# Side-chain substitutions in a nanobody against an Entotheonella carrier domain

The target was a carrier domain-containing protein from Entotheonella factor, possibly a single domain of the full protein.

Target sequence: MTIRETVLHYLAEVVTDYASFRLPDDVTDATKLDAFWLDSVVYTAFISRLEEALGYIPPSILEGPLFPETIGDLVGIYEGAVKE

The site was largely helical, running along target residues S40 to E52 and continuing through I57, I61, L62 and E63 to a loop bearing L66 and F67. It combined hydrophobic side chains and small polar ones with the acidic pair E51 and E52.

Starting nanobody: EVQLQASGGGFVQPGGSLRLSCAASGYTFSTYVMGWFRQAPGKEREFVSAISRRSSTNTYYADSVKGRFTISRDNSKNTVYLQMNSLRAEDTATYYCAPAFAWFGGSRSDESDYWGQGTQVTVSS

Structure prediction before any mutation:
Amino acid sequence: MTIRETVLHYLAEVVTDYASFRLPDDVTDATKLDAFWLDSVVYTAFISRLEEALGYIPPSILEGPLFPETIGDLVGIYEGAVKE
Amino acid sequence: EVQLQASGGGFVQPGGSLRLSCAASGYTFSTYVMGWFRQAPGKEREFVSAISRRSSTNTYYADSVKGRFTISRDNSKNTVYLQMNSLRAEDTATYYCAPAFAWFGGSRSDESDYWGQGTQVTVSS
Repeated sequence: MTIRETVLHYLAEVVTDYASFRLPDDVTDATKLDAFWLDSVVYTAFISRLEEALGYIPPSILEGPLFPETIGDLVGIYEGAVKE
Repeated sequence: EVQLQASGGGFVQPGGSLRLSCAASGYTFSTYVMGWFRQAPGKEREFVSAISRRSSTNTYYADSVKGRFTISRDNSKNTVYLQMNSLRAEDTATYYCAPAFAWFGGSRSDESDYWGQGTQVTVSS
């Protein structure tokens, strides 16, 4: 699976598990993550699943105060970090 | 409600060692990357270390503590540990444990309840 596919897979999983919603079929890279009503605990579970699947956490997610606003922002951060 | 109890802090001389423990309740502990954070007076809370949700696969450290601190976890005890060696005056802070992203941007005031009281580490001659 690509990084984008992995992000969407685990986003769908946590939305179902924690919020009892189904991820809409029409999400795009511009779709805002806050549209899914994820609190910080659910975001932590989501990123924890991504860490297990992808094998790393980008430093900007791990250390920084910045949280990605959209699906595309999150995917781009992960794609950029692979270079190290 | 989530409850986190960090312990093991104290006064220590420069170059000394301390081992912190953090027991979590109200979580499925193995769901989360767990982390240690610290805050000195007048400074923002900063990341110290994190460990993968499964034991010992990946560990993460801030540059300021690499080579001196070691994080570990025991999922059967819902506990995360921080072994701190070669302590320096600048390590003086209150240390907190949390799921690694609970303080993350967009954090609400209600999320401060996840941090618990922390444990004080003081490194001074």

Both chains are numbered sequentially, without an antibody numbering scheme. All structures and binding outcomes here came from computation, and none was measured. Each trial made substitutions in the best nanobody so far, called the template, and was compared with it.

## Trial 1: P99A

P99, in the nanobody's CDR3, rested against target T44. With alanine there, the design was predicted to bind more weakly. It could not be placed reliably on the target, perhaps because the proline ring had also shaped the base of the loop. The template was kept.

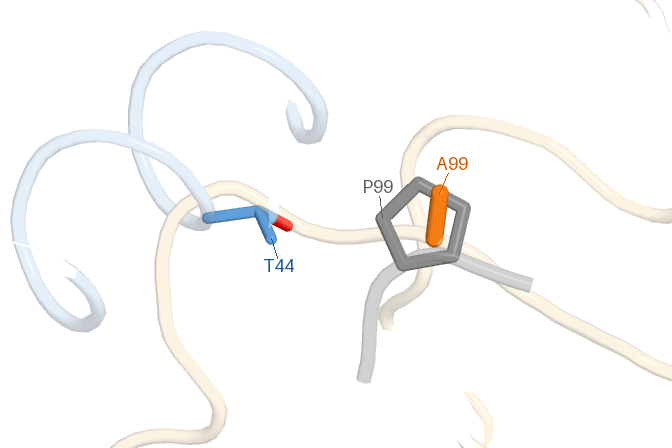
P99A near target T44, overlaid on the template's pose, with the old side chain gray, the new one orange and the target blue. Dashes in these pictures mark polar contacts in a single prediction; the discussion ignores those that don't recur across predictions.

## Trial 2: Y32F/S52G/D110F

Y32 in CDR1 lay against target V41, T44 and A45, S52 in CDR2 hydrogen-bonded to target E51, and D110 in CDR3 had no consistent partner. The variant was predicted to bind more tightly and became the template.

F32 kept the tyrosine's contacts, G52 only brushed E51, and F110 reached target S40 and V41. Binder P99 loosened from T44, and binder F104 from target I61 and L66. The added hydrophobic contact at 110 may have outweighed these losses, but no substitution was isolated.

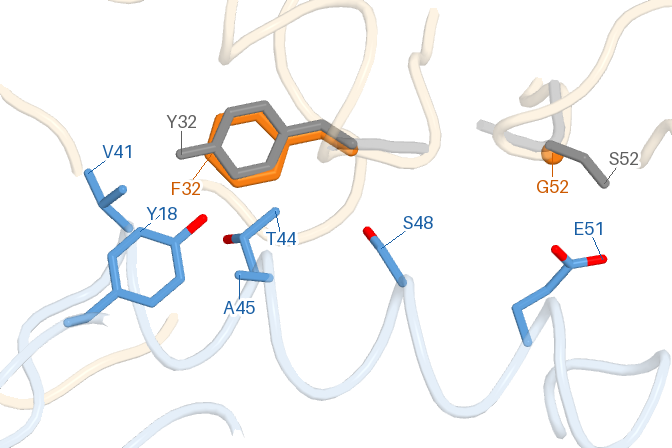
Y32F and S52G with target V41, T44, A45 and E51.

## Trial 3: F104E

F104 in CDR3 now leaned on target Y43 and F67. Glutamate left predicted binding about the same, and the template stayed. E104 found no lasting partner, but binder F101 reached Y43 and binder A102 gained a backbone hydrogen bond with target T44, possibly compensating for the missing ring.

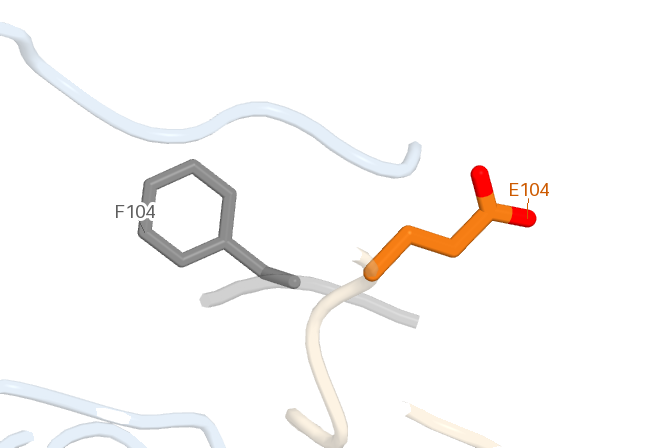
F104E, with the earlier binder overlaid on the new pose and no target residue close enough to draw.

## Trial 4: P99S

In this template, P99 only grazed target T44. The serine variant was expected to be a weaker binder and was dropped. Its placement was uncertain, and losing so light a contact hardly explained that, which suggested a role for proline in loop shape.

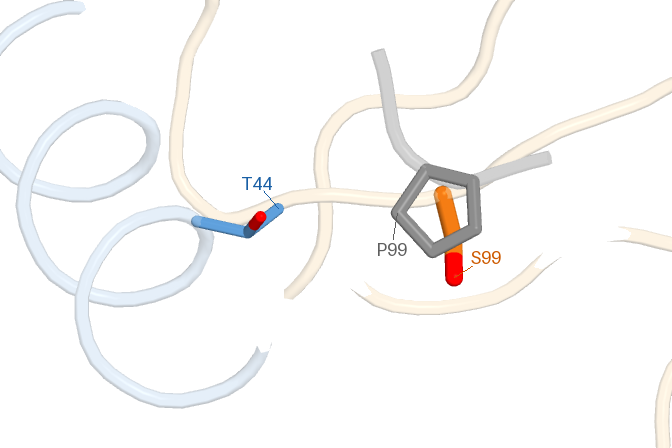
P99S beside target T44, overlaid on the template's pose.

## Trial 5: F101G/F104D

F101 in CDR3 contacted target T44, I47, I57, I61 and L62, while F104 met target Y43 and F67. Replacing both gave a design predicted to bind more tightly, which became the template.

G101 skimmed the surface and D104 had no regular partner. Binder P99 regained T44, while binder Y60 lost I57 and binder F110 lost target V41. These contacts did not explain the gain, though a less bulky CDR3 may have settled more easily.

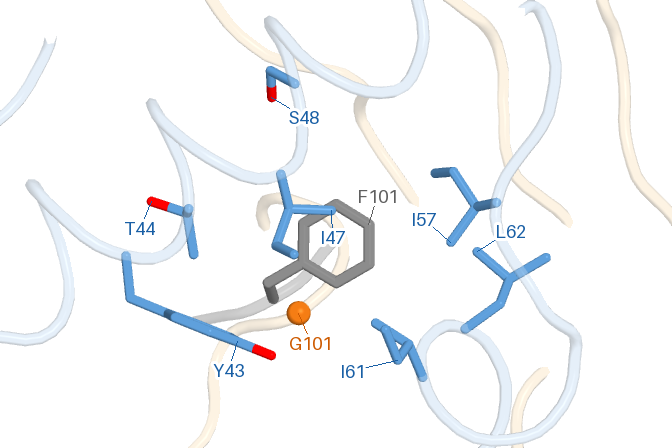
F101G with target Y43, T44, I47, I57, I61 and L62.

## Trial 6: N58R/G101F/R108G

N58 in CDR2 hydrogen-bonded to target E51. In CDR3, G101 lightly touched target Y43, T44 and I61, and R108 made no persistent contact. This combination was predicted to bind far more weakly and was discarded. No dependable complex emerged, so a lost hydrogen bond, restored bulk and extra loop flexibility all remained possible causes.

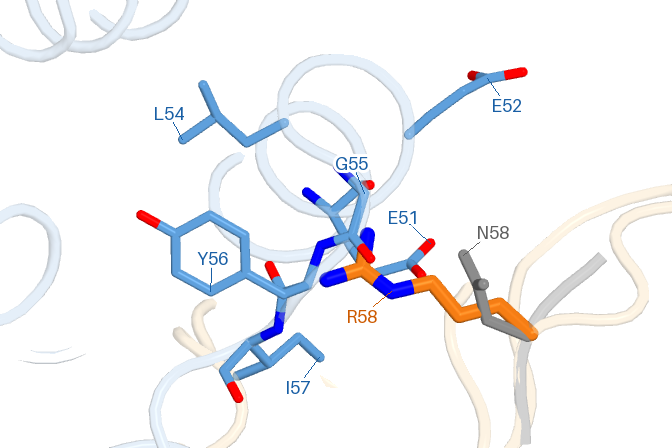
N58R near target E51, E52 and G55, overlaid on the template's pose.

## Trial 7: P99S

Serine was tried again, now with P99 seated against target T44. A far weaker binder was expected, and the template stood. The variant had no well-defined position on the target, plausibly because serine supplied neither proline's rigidity nor its nonpolar surface.

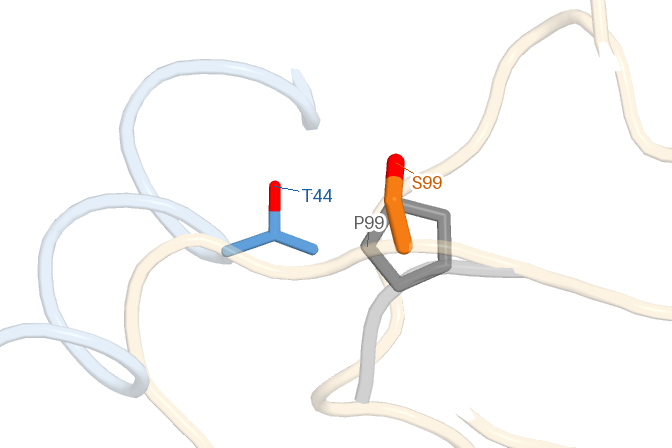
P99S and target T44, shown on the template's pose.

## Trial 8: G52R/R53G

In CDR2, G52 brushed target E51. R53 lay against target S48 and formed a salt bridge with target E52, though close to the like-charged target R49. Moving the arginine back one position was predicted to make binding far weaker, and the pair was rejected. The binding mode was unresolved. Arginine may have been too large at 52, and glycine at 53 could not preserve the salt bridge.

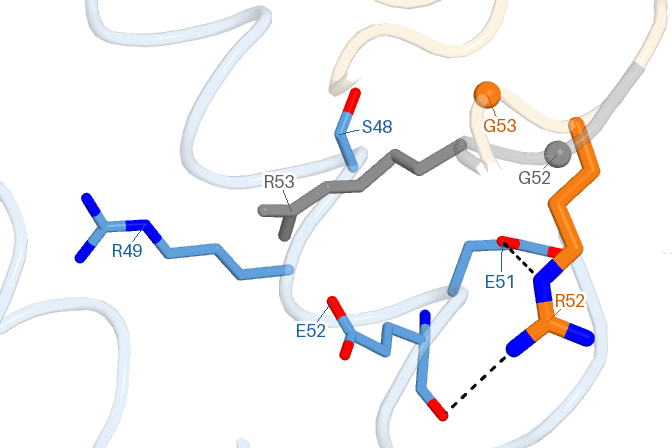
G52R and R53G with target S48, R49, E51 and E52.

## Trial 9: G105F

G105 in CDR3 made only glancing contact with target F67. The phenylalanine variant was expected to be a stronger binder and became the template.

F105 nestled against target W37, S40, Y43 and F67, and binder W103 gained contact with target E63. The new ring probably covered an aromatic patch that glycine had left exposed.

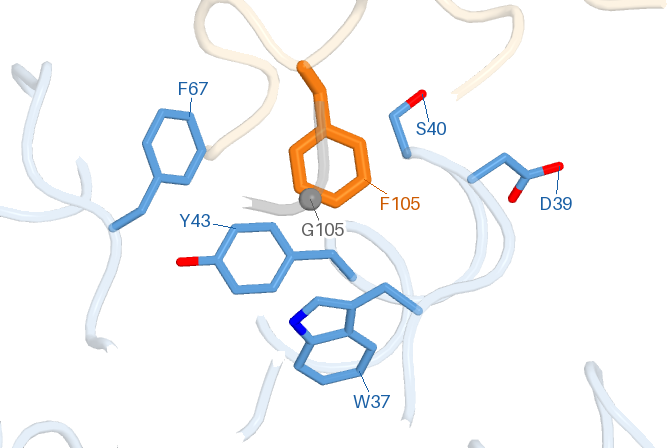
G105F with target W37, S40, Y43 and F67, the earlier binder overlaid on the new pose.

## Trial 10: P99E/G101D/F105L

P99 touched target T44, G101 skimmed target Y43, T44, I61 and F67, and F105 occupied the aromatic patch. Together the substitutions were predicted to bind far more weakly, so the template remained. No credible pose was found. Acids beside a largely nonpolar surface could have been costly, as could the loss of either ring.

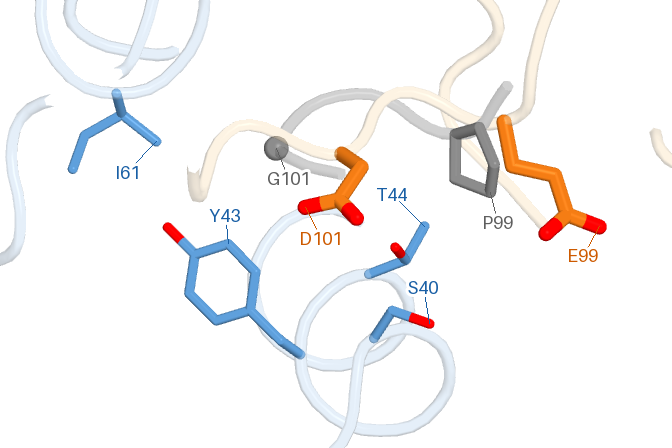
P99E and G101D with target S40, Y43, T44 and I61.

## Trial 11: A100T/A102F

In CDR3, A100 lay in light contact with target T44, I47, I57 and L62, and A102 with T44. Enlarging both gave an expected weaker binder, which was set aside.

T100 pressed on L62 and F102 on target S40 and V41, while binder W103 lost target E63. The extra bulk may have shifted the loop, costing more than the new contacts returned.

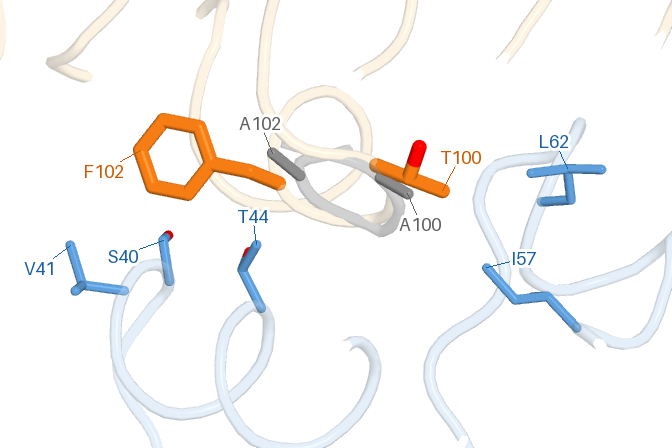
A100T and A102F with target S40, V41, T44, I57 and L62.

## Trial 12: F32L/A102L/R108Y

F32 covered target T44 and A45, A102 grazed T44, and R108 had no fixed partner. The variant was predicted to bind more weakly and was not kept.

L32 held only A45, L102 met target S40 and T44, and Y108 brushed target D39 and S40. Binder R53 added contact with target E52, while binder W103 lost target F67. Thinner coverage at 32 or crowding at 102 could have been responsible.

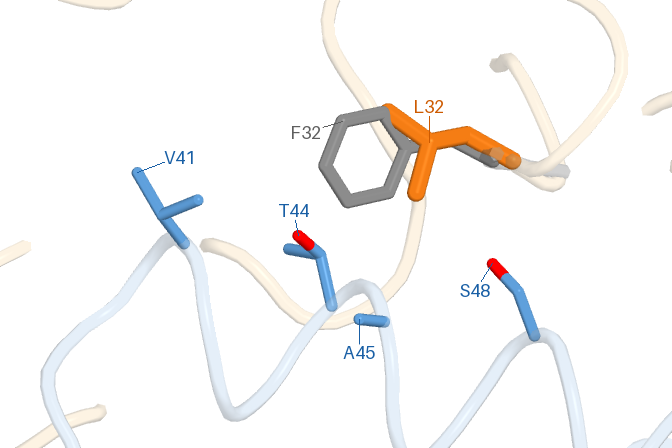
F32L with target V41, T44, A45 and S48.

## Trial 13: W103L

W103 in CDR3 lay across target E63, G64 and F67. With leucine, the nanobody was predicted to bind more tightly, and this became the template.

L103 only skimmed target L62 through P65. However, binder D104 now lay against target Y43 and hydrogen-bonded to it, and binder Y60 recovered target I57. Removing the large indole probably let other residues approach more closely.

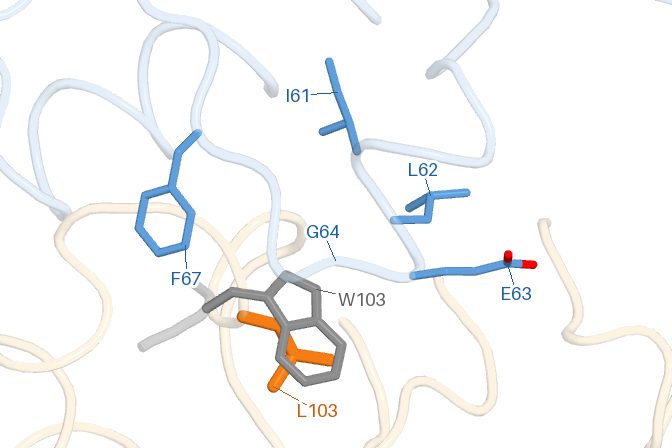
W103L with target L62, E63, G64 and F67.

## Trial 14: A102F

A102, still just touching target T44, was this time replaced alone. The result was expected to be a weaker binder, leaving the template unchanged. F102 and binder E111 both gained contact with target S40, so lost contacts offered no explanation. Together with the earlier phenylalanine and leucine variants, this suggested that bulk at 102 disturbed the loop's fit.

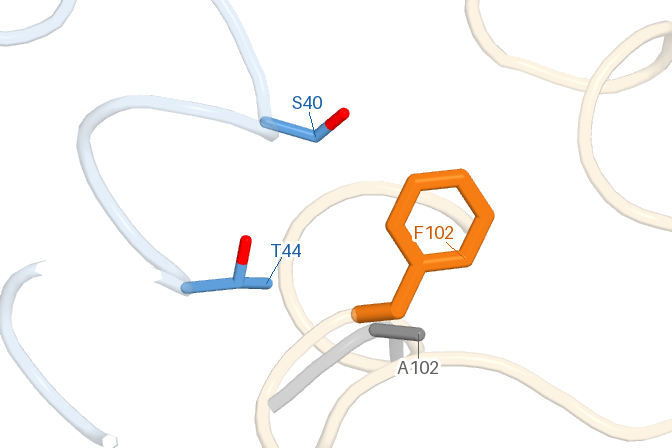
A102F with target S40 and T44.

## Trial 15: T31I/G106D

T31 in CDR1 lightly touched target Y18 and S48, and G106 in CDR3 had no stable contact. Binding was predicted to be far weaker, and neither substitution was carried forward. The variant could not be docked with confidence. The old contacts explained little, although the loop may have needed glycine's backbone freedom at 106.

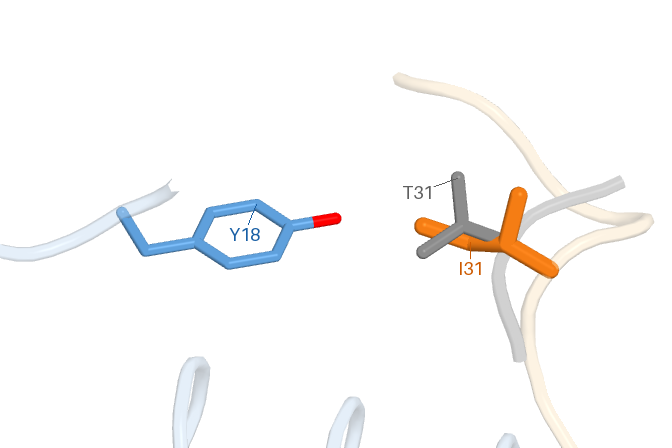
T31I beside target Y18.

## Trial 16: P99S

P99 still sat against target T44 when serine was tried in the remodelled CDR3. The variant was predicted to bind far more weakly, again without a reliable pose, and was discarded. The preference for proline had evidently survived the changes around it.

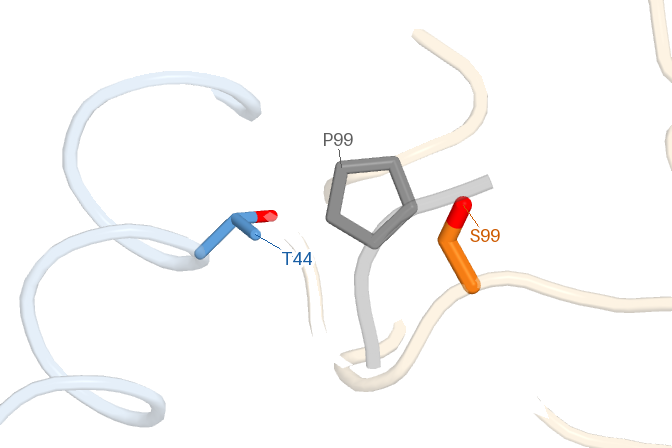
P99S next to target T44, overlaid on the template's pose.

## Trial 17: F32Y/R53L/P99L

F32 contacted target T44 and A45, R53 paired with target E52 near target R49, and P99 met T44. This design was expected to be a weaker binder, and the template was retained.

Y32 and L99 preserved their predecessors' contacts. L53 lay against target S48 and gained a backbone hydrogen bond with target E51, but the salt bridge was gone. That loss or the missing proline may have been the cost. Unlike the other variants at 99, this one kept a defined pose, perhaps through leucine's nonpolar bulk.

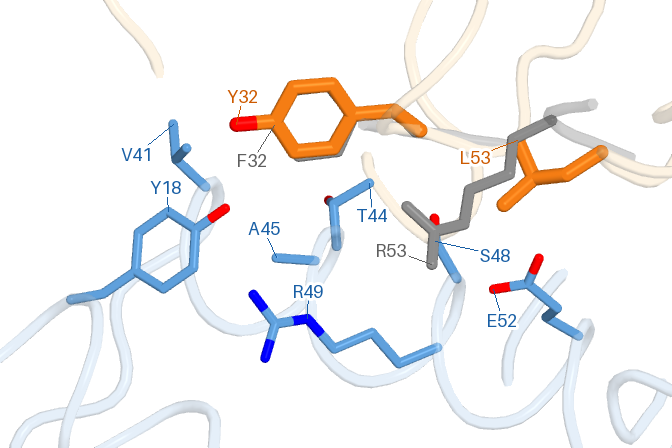
F32Y and R53L with target T44, A45, S48, R49 and E52.

## Trial 18: Y27N/L103A/F110P

Y27 in CDR1 grazed target Y18, L103 skimmed target L62 through P65, and F110 rested on target S40. The smaller residues were predicted to bind more weakly and were not adopted. A103 kept leucine's light contacts, whereas N27 and P110 fell out of contact. The lost aromatic surfaces, or proline's constraint on the backbone, were plausible causes.

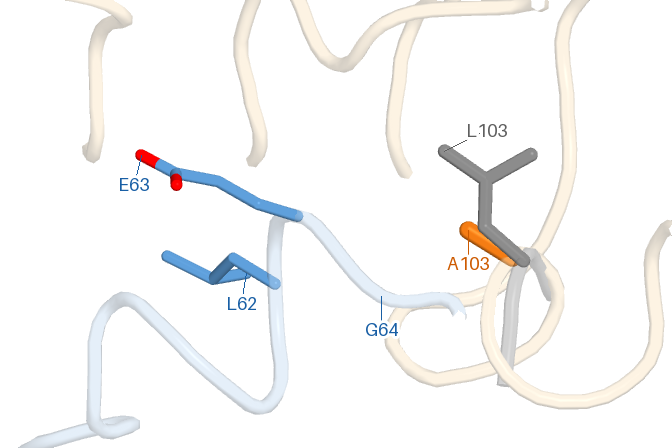
L103A with target L62, E63 and G64.

## Trial 19: F32L/A100S

F32 lay on target T44 and A45, and A100 lightly met target T44, I47, I57 and L62. The pair yielded an expected far weaker binder, so the template stayed.

L32 kept both partners, S100 brushed only T44 and L62, and binder D104 lost a hydrogen bond to the backbone of target L66. A hydroxyl may have suited the hydrophobic surroundings of 100 poorly, though F32L had also appeared in an earlier weaker variant.

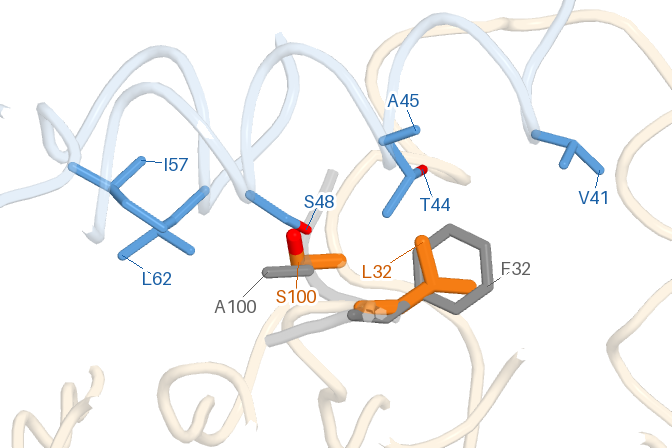
F32L and A100S with target T44, A45, I57 and L62.

## What the target wants from a binder

The best design came from trial 13 and carried Y32F/S52G/F101G/W103L/F104D/G105F/D110F. It was predicted to bind far more tightly than the starting nanobody, with moderate confidence in the modelled interface.

Final nanobody: EVQLQASGGGFVQPGGSLRLSCAASGYTFSTFVMGWFRQAPGKEREFVSAIGRRSSTNTYYADSVKGRFTISRDNSKNTVYLQMNSLRAEDTATYYCAPAGALDFGSRSFESDYWGQGTQVTVSS

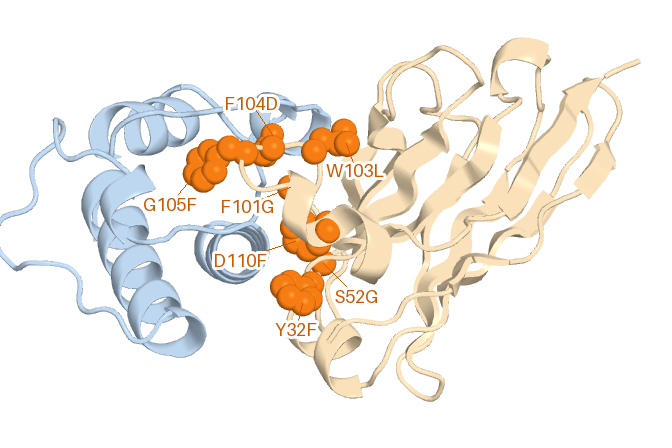
The final complex, with the target pale blue, the binder pale orange and side chains that differ from the start as orange spheres.

The predictions favored selectively placed aromatic rings. The clearest was binder F105 against target Y43 and F67. Binder F32 over target T44 and A45, and binder F110 at target S40, were supported only by combined substitutions.

Polar partners met the target's acidic pair: binder R53 and R54 formed salt bridges with E52, and binder N58 and Y60 hydrogen-bonded to E51. Binder V33, F47 and Y60 covered the surface around target I57 and L62, and binder Y114 met target V41. None of these residues was varied alone.

Within CDR3, the predictions favored proline at 99, alanine at 100 and 102, and leucine over tryptophan at 103. Glycine at 101 and aspartate at 104 arrived together, with D104 eventually hydrogen-bonding to target Y43 and the L66 backbone. They argued against replacing P99 or enlarging A102, and less directly against leucine at 32, hydroxyl groups at 100 and removing R53. A compact CDR3 with a well-placed ring was modelled to bind more tightly than one crowded with large side chains.